A binder for this site on the VRR-NUC domain-containing protein of Ruminococcus bromii must cover a largely nonpolar helical surface while accommodating the glutamate, lysine and arginine side chains around it. Burying hydrocarbon is favorable, but burying a charge without a partner is costly. The binder here is a 114-residue nanobody, numbered sequentially along its chain rather than by an antibody scheme.

Target sequence: MNKLKTMKSSESVEQQKLFAWAEIARMIPEYKGIELMYHIPNEGKRSNYTGGKMKKEGMKNGVSDVCLPLARGIYHGFYIEMKYGKNKLTDEQLLFLKGVKKQGYATAVCYTAEEAIRKLKLYFQLKEYQEATNGN

Starting nanobody: DVQLQESGGGLVQAGGSLRLSCAASGSLSRFDYVGWWRQAPGKEREFVARISRGGSTYLADSVKGRFTISIDSAENTLALQMNRLKPEDTAVYYCFAWLFAGYWGQGTQVTVSS

Co-folded model of the target and the binder:
Amino acid sequence: MNKLKTMKSSESVEQQKLFAWAEIARMIPEYKGIELMYHIPNEGKRSNYTGGKMKKEGMKNGVSDVCLPLARGIYHGFYIEMKYGKNKLTDEQLLFLKGVKKQGYATAVCYTAEEAIRKLKLYFQLKEYQEATNGN
Amino acid sequence: DVQLQESGGGLVQAGGSLRLSCAASGSLSRFDYVGWWRQAPGKEREFVARISRGGSTYLADSVKGRFTISIDSAENTLALQMNRLKPEDTAVYYCFAWLFAGYWGQGTQVTVSS
Repeated sequence: MNKLKTMKSSESVEQQKLFAWAEIARMIPEYKGIELMYHIPNEGKRSNYTGGKMKKEGMKNGVSDVCLPLARGIYHGFYIEMKYGKNKLTDEQLLFLKGVKKQGYATAVCYTAEEAIRKLKLYFQLKEYQEATNGN
Repeated sequence: DVQLQESGGGLVQAGGSLRLSCAASGSLSRFDYVGWWRQAPGKEREFVARISRGGSTYLADSVKGRFTISIDSAENTLALQMNRLKPEDTAVYYCFAWLFAGYWGQGTQVTVSS
């Protein structure tokens, strides 16, 4: 908590702030289900692996950074792509978001933890999941 | 940022009462939730009570019927009235305010002797 306040912001710092918020939200009845939210590892070093091994294990370019696999309203879940500053979505990231949106997922691109949190608050205000009907 | 300062802790015999207060450097009404958490020795911090922005209160099952949470808008303070205290209530009590980040006070010790 305190070390995040003193660091210069970055995509990683904003994502850490988001999950710090989520840890408190887990204990609040209005956010029941937030404990399902997780980070999707897209790239990075692991103690025992290289990037090539991760691709052989199914890591995919363009996958969004965060998934909440909790259905609400007409949506099957919520994918959030975290960005920072002037960084733009890659073509692979856009393609992934379009793909999951077509499959009935909510999607968002967020440049700060605050933006992501505001969208999650709206998501949790949706009614209990019900399959989409004609027209909506 | 907001700074939170707890007061009112101390030593009390089982069955007694204490009232904790939390003074805030900024308006408490701006937060989605303000409340109290506590941490007993060797245990993780646990939820005690909260007031949400709309005024709804929620208390942990372990303190329902014994504790009351309130805001004094004129003094901009959050209070926790603790009645019928038990040795199990012994802990450091923390004031907490939450919106996009959480802000914690430094804590006040409550010790309930048997």

All structures and binding outcomes are computed predictions, not measurements. Each design mutates the incumbent, the best nanobody so far, and is compared with it.

## Design 1: W98L/L99R/F100Y

In the starting CDR3, W98 rests on target W21, I24, A25, I28 and Y31. L99 makes a backbone hydrogen bond to target W21, and F100 lies against target E114, I117 and R118. Predicted binding improves greatly, and this design becomes the incumbent.

L98 keeps the tryptophan's partners, R99 keeps the backbone bond despite nearing the like charge of target K121, and Y100 adds contact with that lysine. Framework F47 and W104 now reach target M27 and I24, respectively. A smaller residue at 98 may let the framework settle closer, but no mutation can be credited alone.

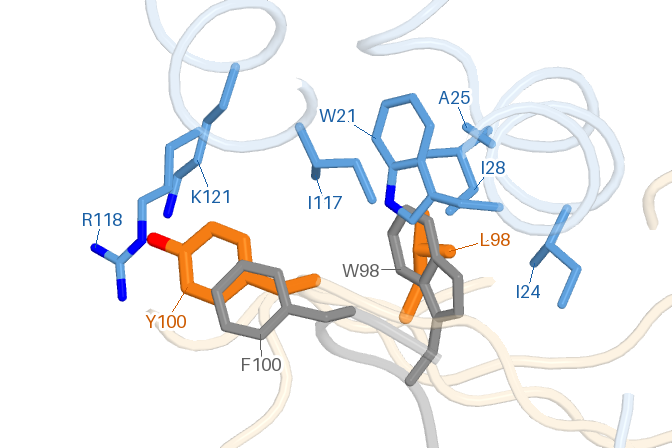
W98L and F100Y near target W21, I24, I28, R118 and K121, with old side chains gray, new ones orange and target residues blue. Here and below, any dashes link polar atoms that lie close in one sampled model; a bond that most other predictions lack is treated as absent in the text.

## Design 2: R50Y

R50 in CDR2 forms a salt bridge with target E30. The variant's computed binding is stronger than the incumbent's, and R50Y is carried forward.

Y50 lies against target I28 and P29. Covering these nonpolar residues with a ring is probably worth more than an ion pair that competes with water.

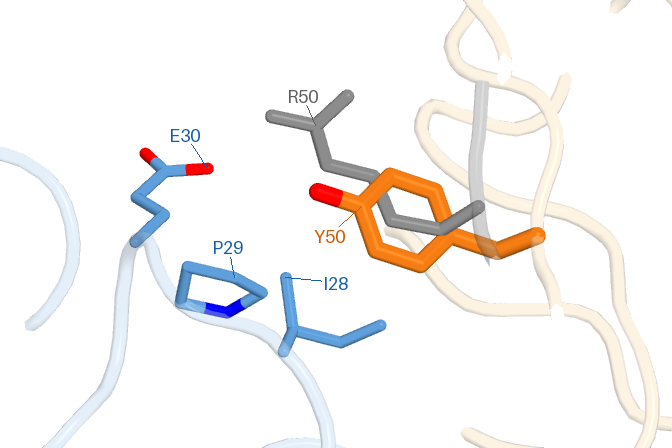
R50Y with target I28, P29 and E30.

## Design 3: Y100D

The binder's Y100 contacts target E114, I117, R118 and K121. Y100D is predicted to make a poorer binder and is not kept.

D100 gains a salt bridge to target K121, but loses I117 and R118 and sits beside the negative E114. Repulsion and lost packing probably outweigh the new pairing.

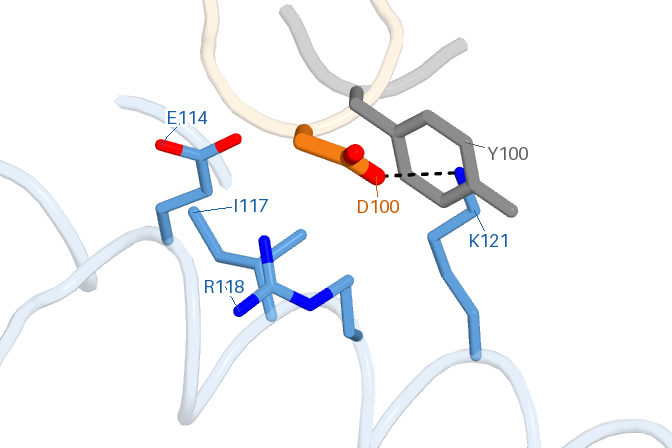
Y100D with target E114, I117, R118 and K121.

## Design 4: F31M/Y33H/G102P

In CDR1, F31 has no stable target contact, while Y33 touches target I28 and hydrogen-bonds to E30. G102 in CDR3 grazes target W21 and I24. The variant is predicted to underperform the incumbent by a wide margin.

H33 contacts target I28 and Y31 without the E30 bond, P102 meets target A20 and I24, and M31 remains unengaged. R99 gains a backbone bond to target K121. The lost E30 bond or proline's constraint on the loop could be responsible.

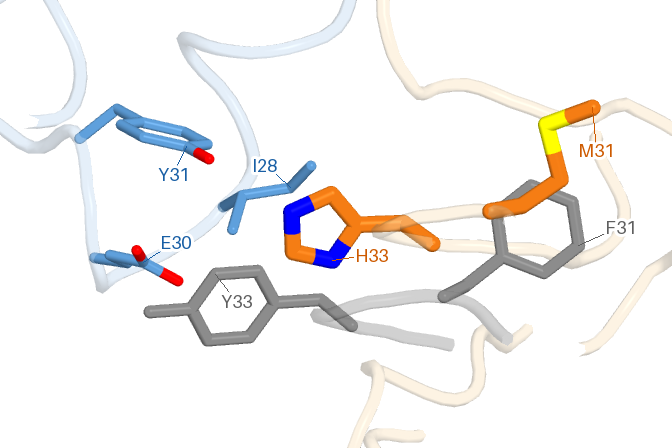
Y33H and F31M with target I28, E30 and Y31.

## Design 5: Y100N

A small neutral amide replaces the ring that spans target E114, I117, R118 and K121. With this mutation, the nanobody is expected to bind worse.

N100 touches target E114 and hydrogen-bonds to K121, leaving I117 and R118. Since asparagine falls short as aspartate does, losing the ring seems a better shared explanation than charge repulsion.

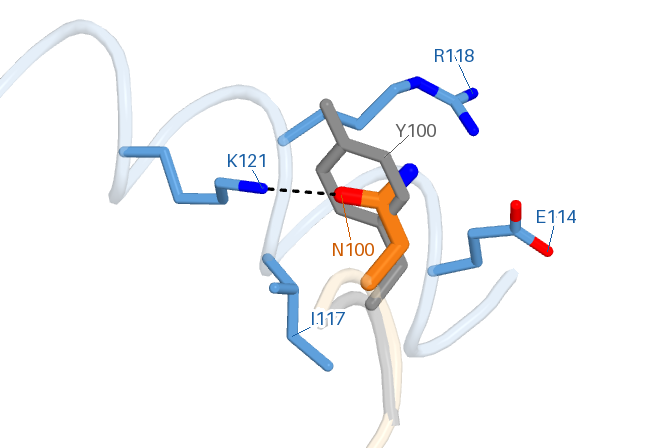
Y100N with target E114, I117, R118 and K121.

## Design 6: L98Y

In the incumbent, L98 nestles against target W21, I24 and A25. The predicted result is a large loss of binding.

No reliable bound arrangement emerges, so new contacts cannot be assigned. A rigid ring with a polar tip may fit this nonpolar patch poorly, although the starting tryptophan shows that size alone does not prevent a modelled complex.

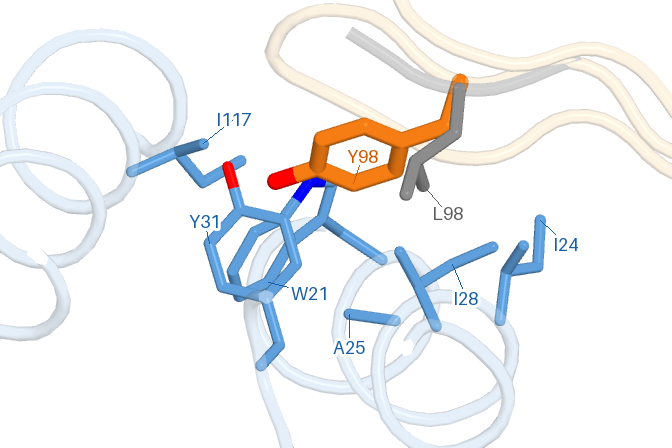
L98Y, laid onto the earlier design's pose, with target W21, I24, A25, I28, Y31 and I117.

## Design 7: Y58R/L98S/Y103F

Y58 in CDR2 has no lasting target contact, L98 covers target W21, I24 and A25, and Y103 only brushes I24. Predicted binding weakens sharply relative to the incumbent.

The variant cannot be placed on the target with confidence. Small, polar serine at a hydrophobic contact is the likeliest cause, though its effect is not isolated.

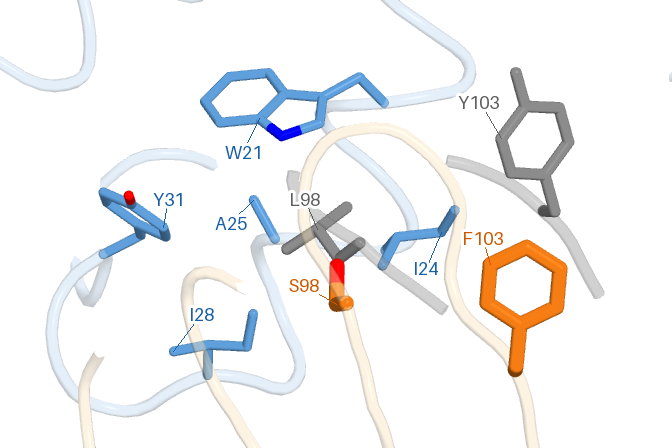
L98S and Y103F with target W21, I24, A25, I28 and Y31.

## Design 8: Y50L/F96Q/Y103I

Y50 covers target I28 and P29, F96 rests on target I24 and I28, and Y103 skims I24. Modelled binding is far weaker than the incumbent's.

L50 retains only target I28, Q96 only I24, and I103 no consistent partner. Binder W37 gains I24, but CDR3 loses contact with target A25 and R118 and its backbone bond to W21. Removing these rings together appears to loosen the wider interface.

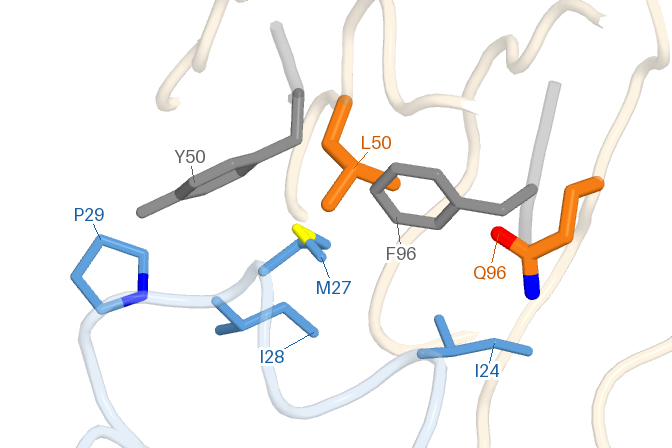
Y50L and F96Q with target I24, M27, I28 and P29.

## Design 9: Y33D/Y58L/Y100F

Y33 engages target I28 and E30, Y58 has no regular partner, and Y100 spans target E114, I117, R118 and K121. These mutations are predicted to leave a much poorer binder.

No trustworthy complex results. Aspartate at 33 would remove a ring and put a negative charge near target E30, a plausible cause that cannot be separated from the other changes.

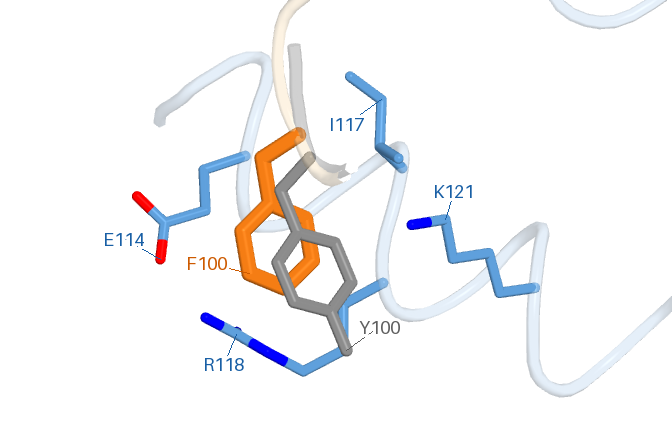
Y100F with target E114, I117, R118 and K121.

## Design 10: Y33F

This mutation removes only the hydroxyl of Y33, which leans on target I28 and hydrogen-bonds to E30. In predicted binding, the variant underperforms the incumbent.

F33 touches target I28, E30 and Y31 but cannot form that bond. Elsewhere, target K121 gains a hydrogen bond from Y100 and a like-charged neighbor in R99. The comparison suggests that the hydroxyl at 33 contributes beyond the ring's packing.

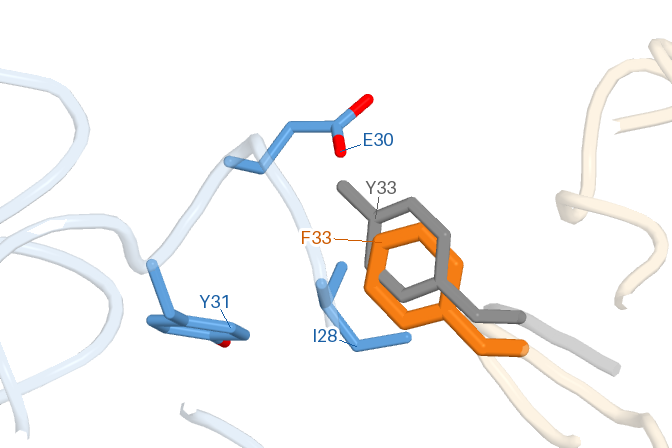
Y33F with target I28, E30 and Y31.

## Design 11: Y50L

Y50, which sits on target I28 and P29, now changes to leucine alone. The nanobody is expected to bind far worse.

L50 keeps target I28 but loses P29, and the binder shifts. L98 leaves target W21 and A25, and W104 leaves I24. The tyrosine therefore seems to help orient the whole nanobody, and its loss could suffice to explain design 8.

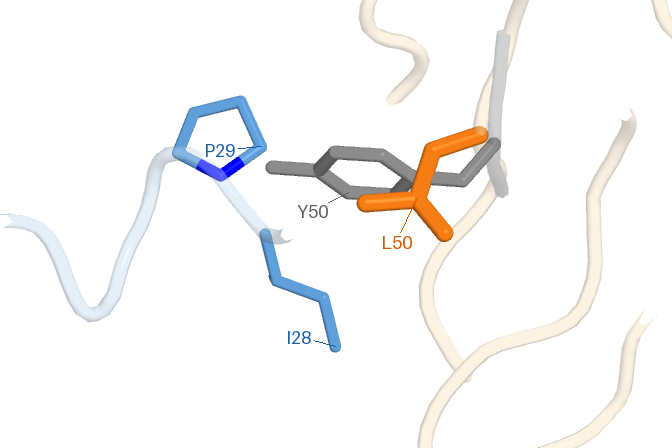
Y50L with target I28 and P29, the old binder laid onto the new pose.

## Design 12: Y33H/L98M/Y100N

Y33 contacts target I28 and E30, L98 meets target W21, I24 and A25, and Y100 lies along the target helix from E114 to K121. The computed result is a loss relative to the incumbent.

The binder repositions, with H33 hydrogen-bonding to target E30 and Y31, M98 adding I28, and N100 touching only I117. Binder D32, W37 and F47 gain packing, while W104 loses target I24. The new contacts may partly offset the missing rings, but individual effects are unresolved.

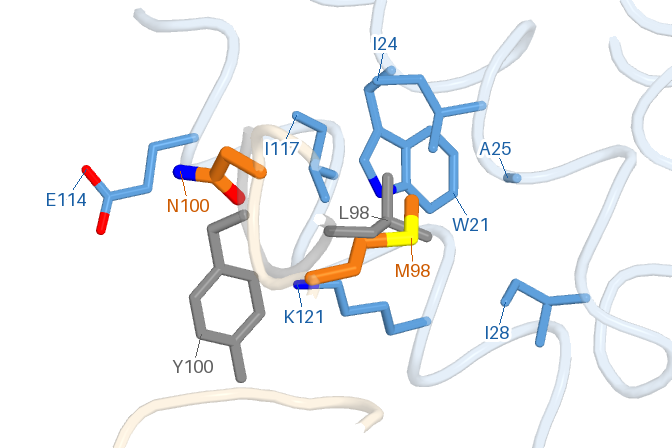
L98M and Y100N with target W21, I24, A25, I28, E114, I117 and K121.

## Design 13: Y50R/L98F/Y100F

Y50, on target I28 and P29, and Y100, on target E114, I117, R118 and K121, revert to their starting identities. L98, on target W21, I24 and A25, becomes aromatic. Predicted binding weakens greatly.

R50 regains its salt bridge to target E30, F98 adds I28, and F100 loses K121. The binder moves, losing the Y33 bond to E30 and the W104 contact with I24, while R99 nears the positive target R118. Arginine may compete with Y33 for E30, though any of these mutations could contribute.

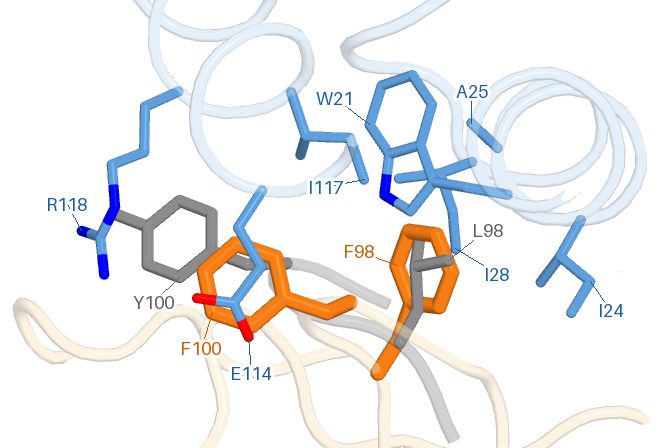
L98F and Y100F with target W21, I24, A25, I28, E114, I117 and R118.

## Design 14: A97W

A97 in CDR3 makes only glancing contact with target I24. The variant's predicted binding is stronger than the incumbent's, and A97W is carried forward.

W97 also hardly reaches target I24, and Y100 loses I117. The contacts do not explain this gain.

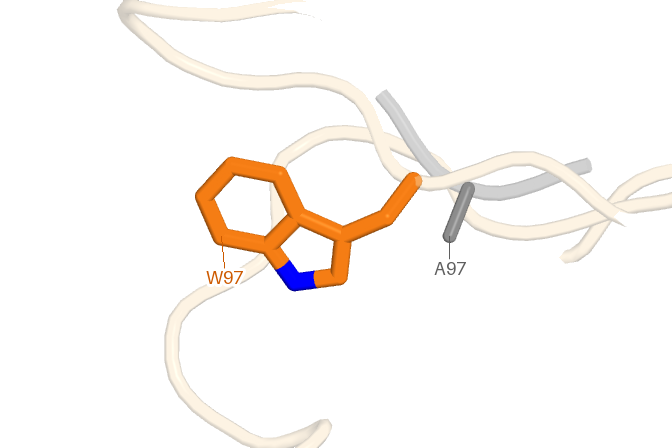
A97W, with no target residue close enough to be drawn.

## Design 15: Y33W/S52N/R53E

Y33 touches target I28 and bonds to E30, whereas S52 and R53 in CDR2 have no persistent partners. Against the new incumbent, the variant is predicted to be a far poorer binder.

W33 keeps target I28 without the E30 bond, and N52 and E53 remain unengaged. The contact change points to position 33, although the CDR2 mutations could act indirectly.

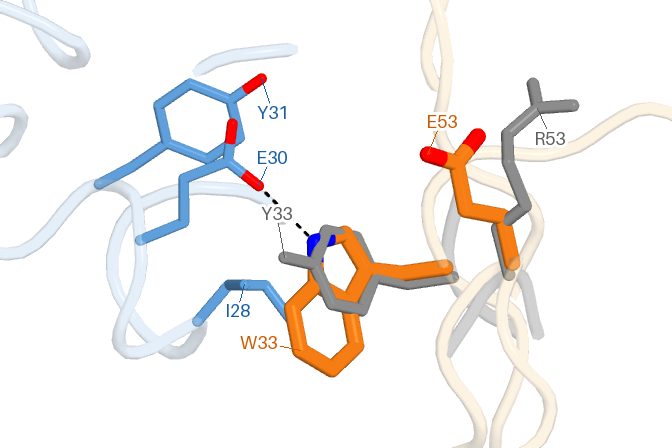
Y33W and R53E with target I28, E30 and Y31.

## Design 16: Y33W

Here only Y33, the partner of target I28 and E30, changes. The variant falls far below the incumbent in modelled binding.

W33 contacts target I28, E30 and Y31 but makes no hydrogen bond to E30. This mutation alone could account for design 15. Its penalty is larger than that of Y33F, suggesting that the bulkier indole also fits poorly.

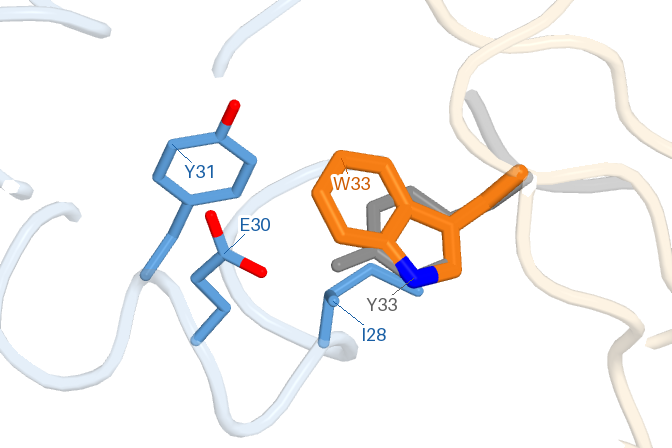
Y33W with target I28, E30 and Y31.

## Design 17: L98G

Glycine removes the side chain that meets target W21, I24 and A25. With this change, the nanobody is expected to bind much worse.

Its position on the target becomes uncertain. Glycine probably leaves the hydrophobic patch uncovered and may make CDR3 more flexible.

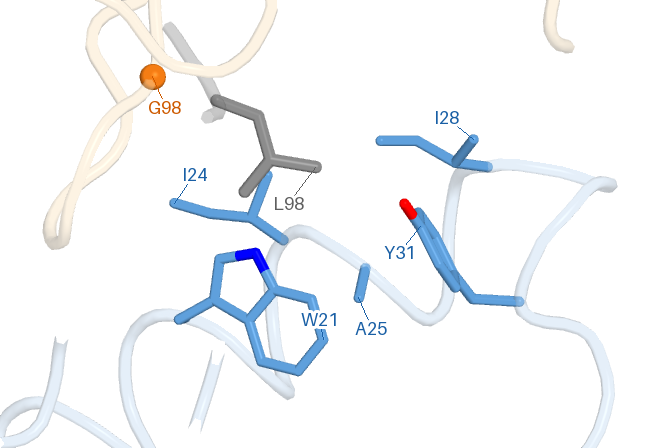
L98G with target W21, I24, A25, I28 and Y31.

## Design 18: Y58R/L98G/G102A

Y58 lacks a stable partner, L98 lies on target W21, I24 and A25, and G102 lightly touches W21 and I24. The prediction is a large loss relative to the incumbent.

Again no dependable complex emerges. L98G alone has a similar effect, so the accompanying mutations apparently provide no rescue.

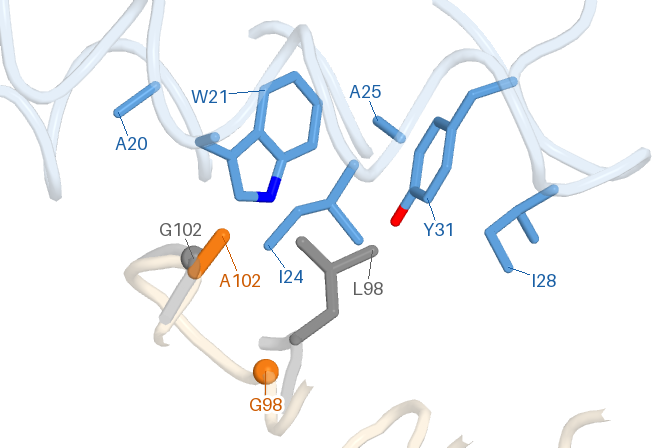
L98G and G102A, laid onto the earlier design's pose, with target A20, W21, I24, A25, I28 and Y31.

## What the predictions favor

The best nanobody overall is design 14, which carries R50Y/A97W/W98L/L99R/F100Y. It is predicted to bind far better than the start, and its interface is modelled with confidence.

Final nanobody: DVQLQESGGGLVQAGGSLRLSCAASGSLSRFDYVGWWRQAPGKEREFVAYISRGGSTYLADSVKGRFTISIDSAENTLALQMNRLKPEDTAVYYCFWLRYAGYWGQGTQVTVSS

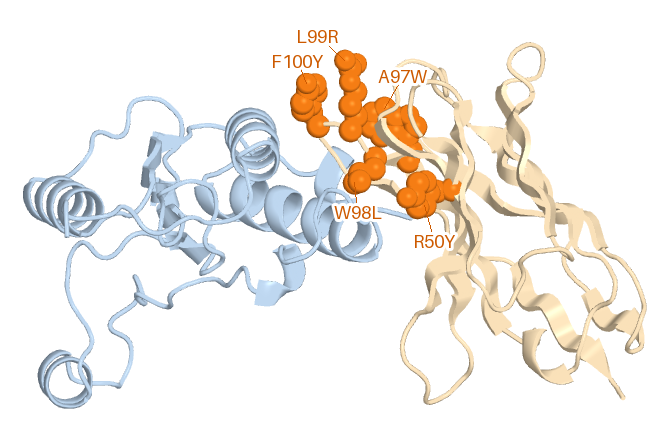
The final complex, with the target pale blue, the binder pale orange and side chains that differ from the start as orange spheres.

The predictions favor a hydrophobic center, with binder L98, F96, W37, F47 and W104 covering target A20, W21, I24, A25, M27 and I28. Around it, binder D32 and R45 form salt bridges with target K121 and E23, and binder V2 and R99 make backbone hydrogen bonds to target K5 and W21. Most of these contacts are not tested individually.

Position 98 does best with leucine, a medium-sized aliphatic side chain. Tyrosine is favored at 33 for packing on target I28 and bonding to E30, at 50 for covering I28 and P29, and at 100 for lying along E114, R118 and K121. Tryptophan helps at 97 for reasons that remain unclear.

The predictions argue against glycine or tyrosine at 98, phenylalanine or tryptophan at 33, leucine or arginine at 50, and small polar residues at 100. At both 50 and 100, aromatic packing is predicted to serve better than a salt bridge to the nearby charge.